Q: How does a small protein grip a helical surface where greasy side chains lie among charged ones? It has to cover the nonpolar patches without stranding a charge. The target here is a DUF4219 domain-containing protein from Araneus ventricosus, paired with a 68-residue minibinder.

Target: MEFRAHVDKLLGASNWSKWKRQVELLLRHHDVRELISGDRVCPVLAEDATPEVTVLYEKSRKSFMKDDSLAQLALVGSMDDANVELTATCDSATSIWEKLLSVYEQSLTSRLAHGAVFPE

Starting binder: MSEEQRKRLAILIARAAGKPEEYVEEIAEHVAEYLRYKDVSQAIDLIEYKVKKGIVDEEEFEEVLESL

A: Comparing mutations shows what the surface prefers. All structures and binding effects described here are computed predictions, not laboratory measurements.

Q: The first round is K19N. The binder's K19, in a loop, lies against target M65 and forms a salt bridge with target D68. What happens?

A: Predicted affinity is about level, and the start remains the working design. N19 keeps the M65 contact and hydrogen-bonds to target S69, which may offset the lost bridge. Binder Y23 also loses its hydrogen bond to target R61.

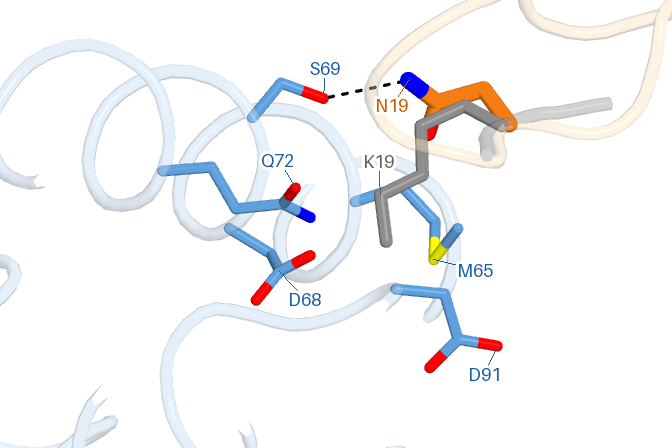
K19N, with the old side chain gray, the new one orange, and target M65, D68, S69, Q72 and D91 blue. These views use one predicted model apiece and draw its polar contacts as dashes; only those that persist from model to model count as bonds in the text.

Q: In helix 2, E26 pairs its charge with target K62 and K66. What about E26R?

A: It scores far below the working design, with no reliable placement on the target. Arginine probably brings repulsion beside those lysines.

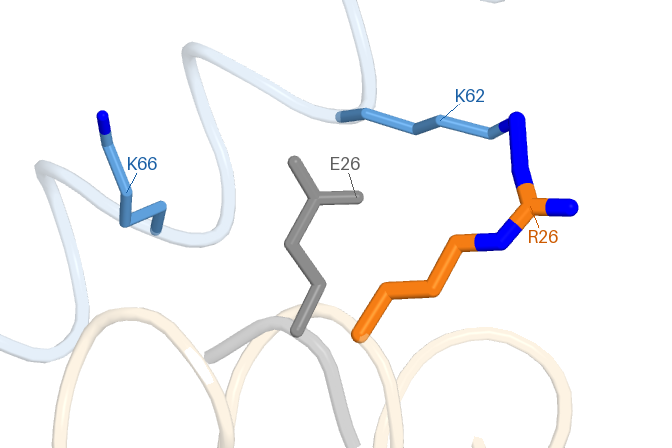
E26R beside target K62 and K66.

Q: And L46K, where the helix 3 leucine rests on target V76?

A: The modelled interaction gets weaker, and the binder's position is uncertain. Burying a charge against valine is likely costly.

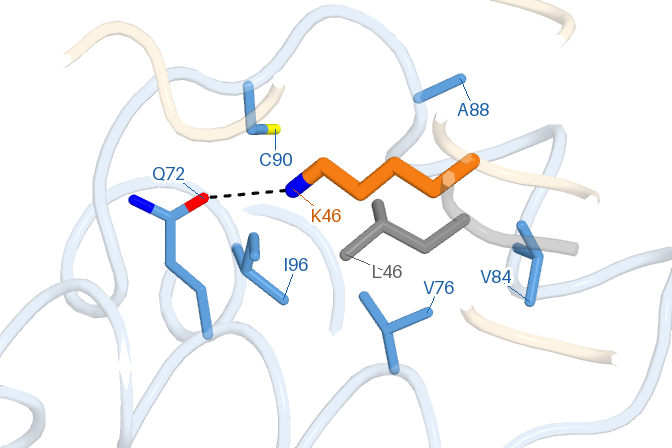
L46K with target V76, V84 and A88.

Q: I27Y/A43W changes a helix 2 residue touching target M65 and K66, and a helix 3 residue grazing target L73. How does it fare?

A: It underperforms in silico, without a dependable pose. Either large ring could crowd the interface, but their effects cannot be separated.

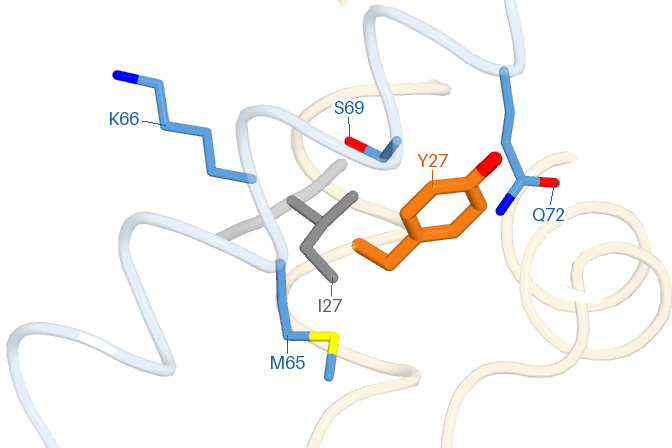
I27Y with target M65, K66, S69 and Q72.

Q: K53, in helix 3, only brushes target T89. What does K53Q do?

A: Predicted affinity is higher, so K53Q enters the working design. Glutamine just skims target A88 and T89, so these contacts do not explain the gain.

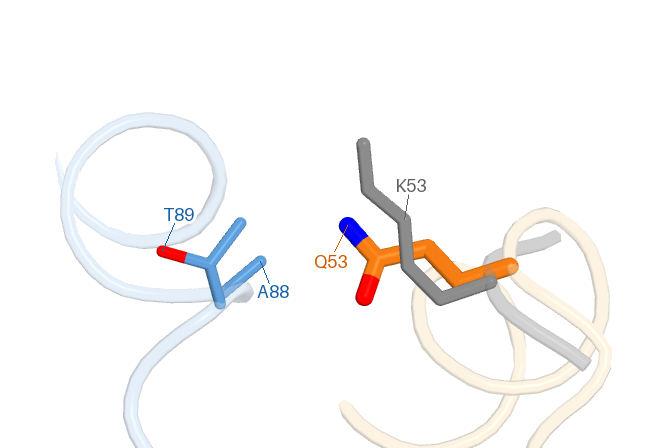
K53Q near target A88 and T89.

Q: E26R/K38E reverses the charge facing target K62 and K66, and that of a loop residue just reaching target L26. The result?

A: The pair scores far below the working design and has no trustworthy pose. E26R did similar damage alone, so the effect of K38E is unknown.

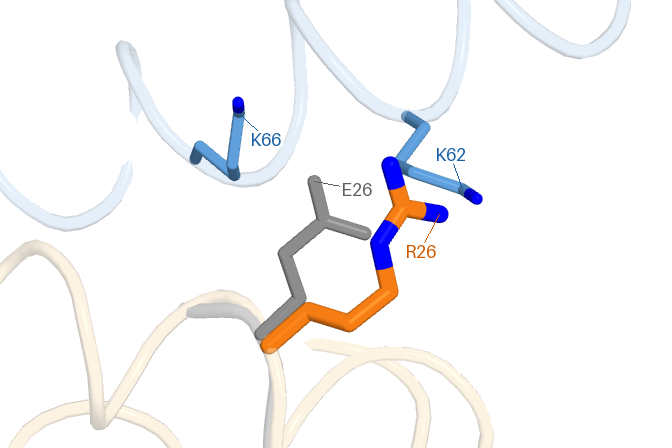
E26R overlaid on the earlier pose, with target K62 and K66.

Q: What about V31A, at a helix 2 position in faint contact with target L73?

A: Predicted affinity is lower. Alanine still grazes L73, so the contacts offer no explanation; perhaps valine supports the binder's own fold.

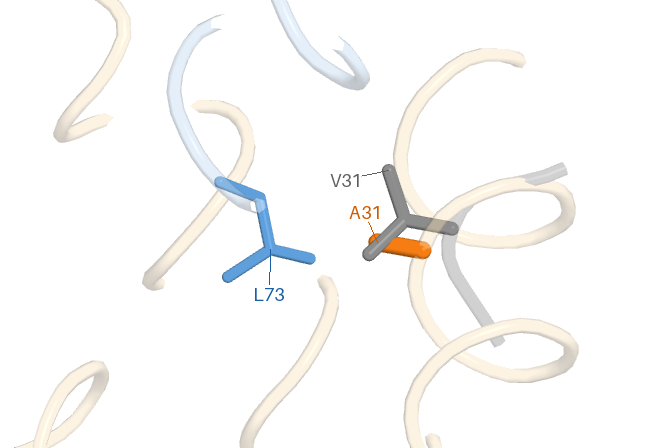
V31A near target L73.

Q: K50, in helix 3, hydrogen-bonds to the target backbone at A88 and C90. How does K50W do?

A: It underperforms badly in silico, and no clear binding geometry emerges. A rigid indole probably cannot reach backbone carbonyls as lysine's flexible amine does.

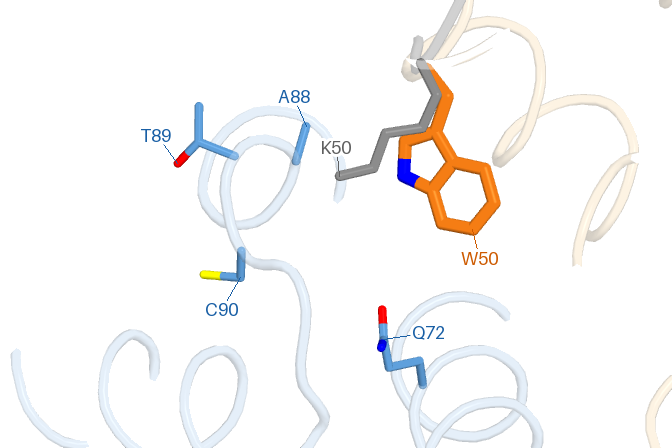
K50W overlaid on the earlier pose, with target A88, T89 and C90.

Q: Q42I/K50S changes that lysine along with Q42, also in helix 3, which hydrogen-bonds to the backbone of target G77. What follows?

A: The modelled interaction gets much weaker, leaving the pose unresolved. Isoleucine's side chain cannot hydrogen-bond and serine has little reach, so either could be responsible.

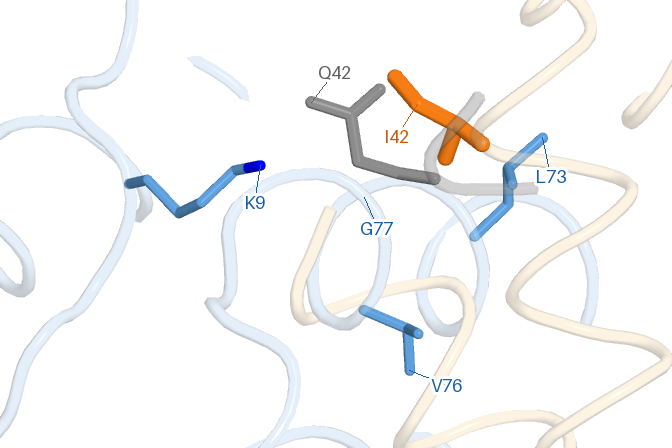
Q42I overlaid on the earlier pose, with target K9, V76 and G77.

Q: In helix 2, Y23 lies along target R61, K62 and M65, hydrogen-bonding to R61. And Y23W?

A: It scores below the working design. Tryptophan keeps those neighbors, and binder K19 gains contact with target S69, but the bond to R61 disappears. Since that bond also vanished harmlessly with K19N, bulk may be the better explanation.

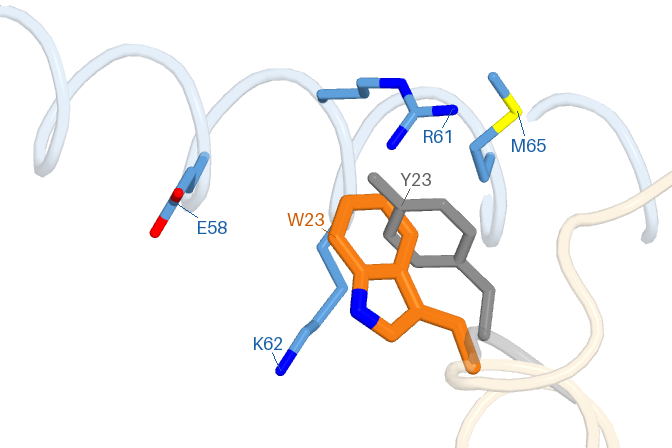
Y23W with target R61, K62 and M65.

Q: Y23V/K38I replaces the same tyrosine and the loop lysine near target L26. How does this round go?

A: Predicted affinity is much higher, and both mutations join K53Q in the working design. V23 touches only target K62, while I38 settles against target L73. Added nonpolar contact may help, as may less bulk at 23, but neither mutation is tested alone.

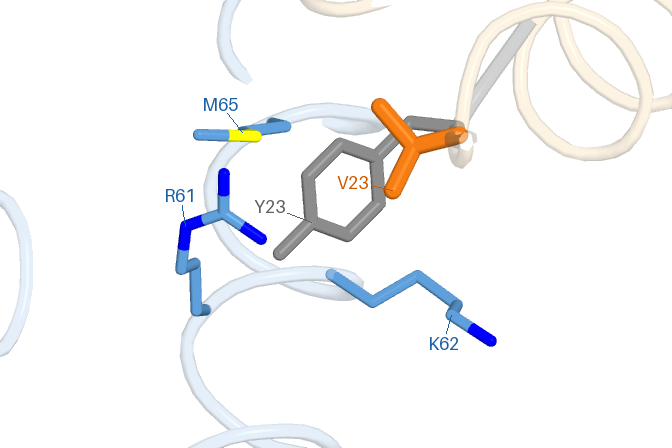
Y23V with target R61, K62 and M65.

Q: Y49, in helix 3, covers target V84, E85 and A88, and now hydrogen-bonds to E85. What does Y49R give?

A: A much weaker modelled interaction, with no settled placement. Although arginine could pair with E85, the ring's broad packing surface seems to matter more.

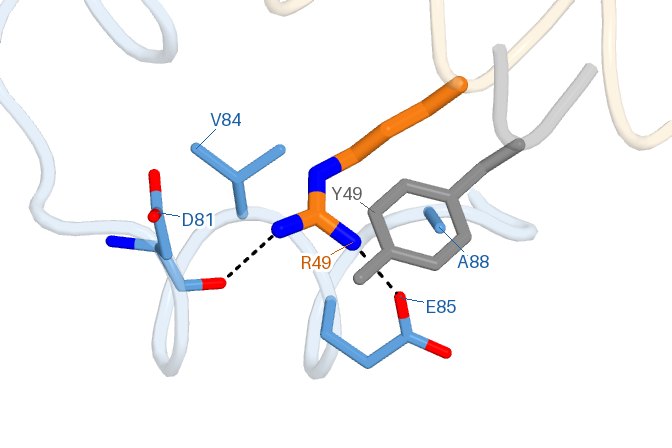
Y49R with target D81, V84, E85 and A88.

Q: Back in the loop, K19 still meets target M65 and D68. What about K19L?

A: It scores far below the working design, and its pose is uncertain. Unlike lysine or asparagine, leucine offers no polar partner to target D68 or S69, a plausible cause.

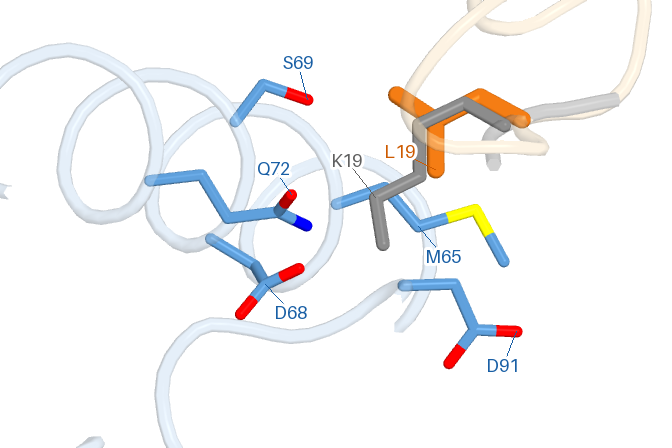
K19L overlaid on the earlier pose, with target M65, D68 and S69.

Q: Its loop neighbor P20 leans on target M65. How does P20K compare?

A: Predicted affinity is far lower, with no reliable complex. Proline may hold the loop in shape, and lysine may also be repelled by target R61.

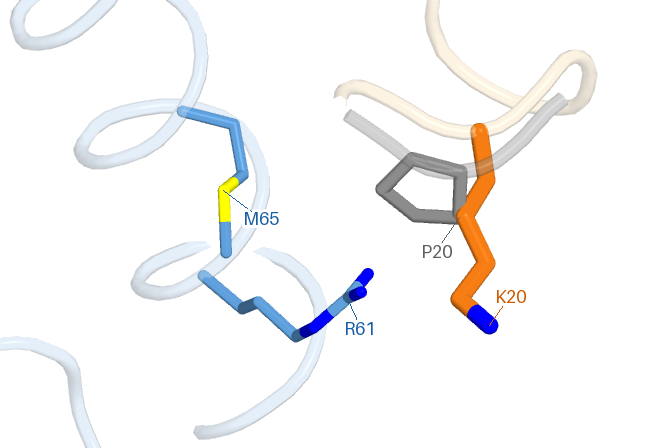
P20K near target R61 and M65.

Q: Y34, in helix 2, nestles among target H30, L70, L73 and A74. What happens with Y34F?

A: It underperforms by a wide margin in silico. The ring keeps its neighbors except A74. Elsewhere, binder E26 loses its packing and salt bridge with target K66, and binder Q42 loses touch with target V76. The hydroxyl may help seat the whole binder, though no hydrogen bond to the target is seen for it.

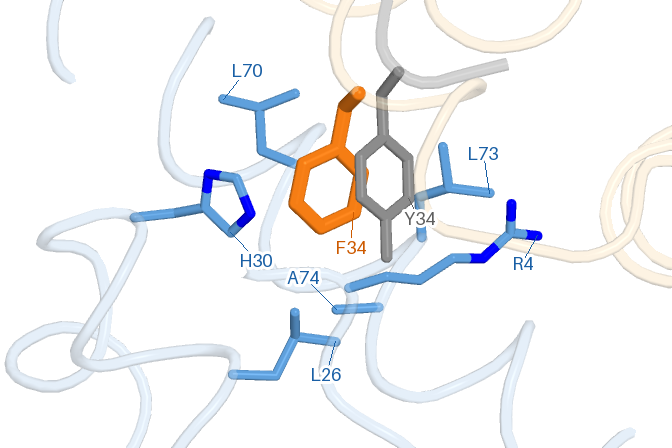
Y34F among target H30, L70, L73 and A74.

Q: And K19Y, which puts a ring where lysine meets target M65 and D68?

A: The modelled interaction gets far weaker, without a convincing pose. Taken with asparagine and leucine, this suggests the position needs a side chain both polar and slender, although asparagine was tried in an earlier working design.

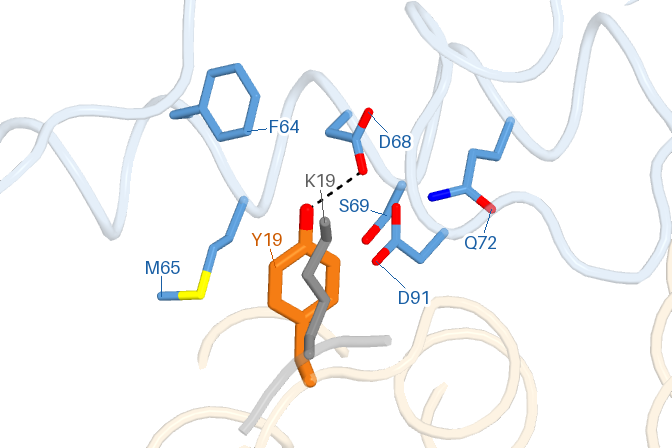
K19Y with target M65, D68, S69 and Q72.

Q: I27K/I38W replaces the isoleucine on target M65 and K66 and the one on target L73. Where does it land?

A: Far below the working design, with its placement in doubt. Lysine may be repelled by K66, or tryptophan may be too large beside L73; the pairing leaves this open.

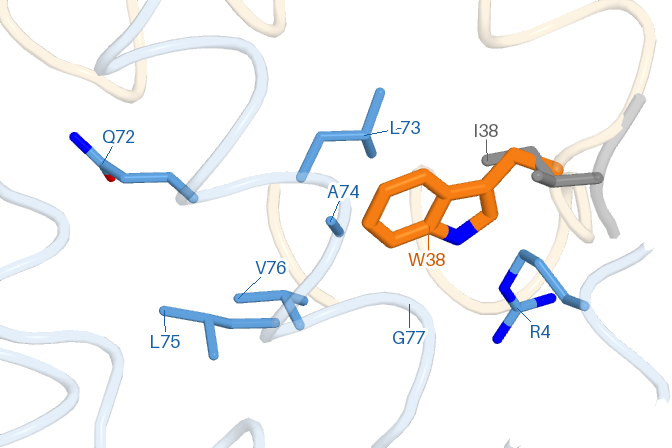
I38W overlaid on the earlier pose, with target R4, L73 and G77.

Q: D45, in helix 3, sits near another negative charge, target D81. What does D45K do?

A: It outperforms the working design in silico and is kept. K45 lies against target V84, and relief of charge repulsion probably helps. Meanwhile, binder E26 loses its salt bridges to target K62 and K66 and its packing on K66, suggesting that these are dispensable.

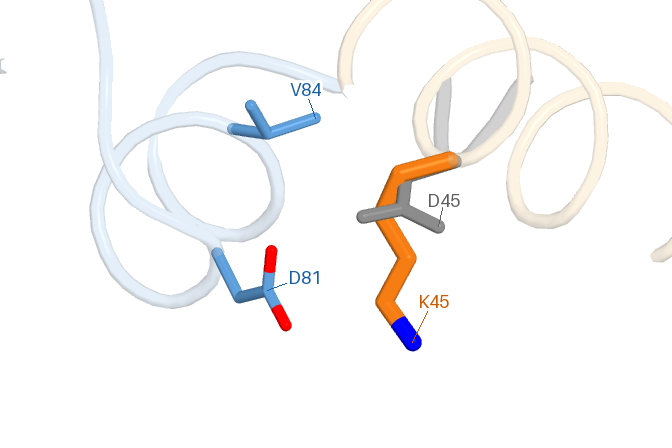
D45K beside target D81 and V84.

Q: Which design ranks highest overall?

A: The one carrying Y23V/K38I/D45K/K53Q. Its predicted affinity is far higher than the start's, and its interface is confidently modelled.

Final binder: MSEEQRKRLAILIARAAGKPEEVVEEIAEHVAEYLRYIDVSQAIKLIEYKVKQGIVDEEEFEEVLESL

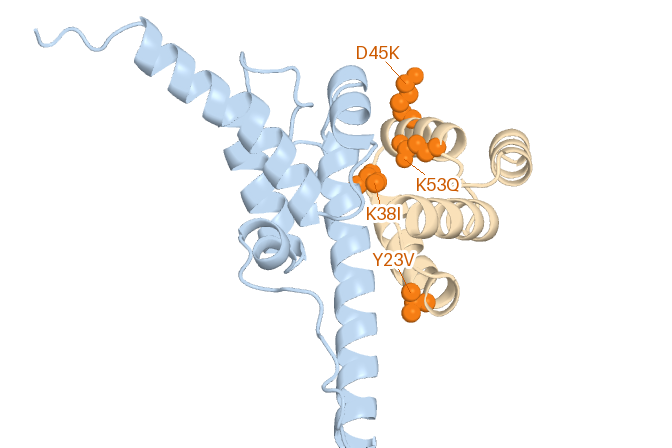
The final complex, with the target pale blue, the binder pale orange, and side chains that differ from the start as orange spheres.

Q: So what does this target want from a binder?

A: The predictions favor a nonpolar center: binder I13, Y34 and I38 around target L73, binder P20 and I27 on target M65, and binder L46 and Y49 across target V76, V84 and A88. Tyrosine is preferred over phenylalanine at 34 and over arginine at 49, and valine over alanine at 31. Binder V23 and I38 are supported only as a pair.

Around that center, they favor polar side chains that reach a partner. Binder K19 pairs with target D68, while binder Q42, K50 and Q53 hydrogen-bond to the target backbone in the final model. At 45, near target D81, lysine is preferred over aspartate.

They disfavor positive charge at binder positions 20, 26, 46 and 49, leucine or tyrosine at 19, and tryptophan at 23 or 50.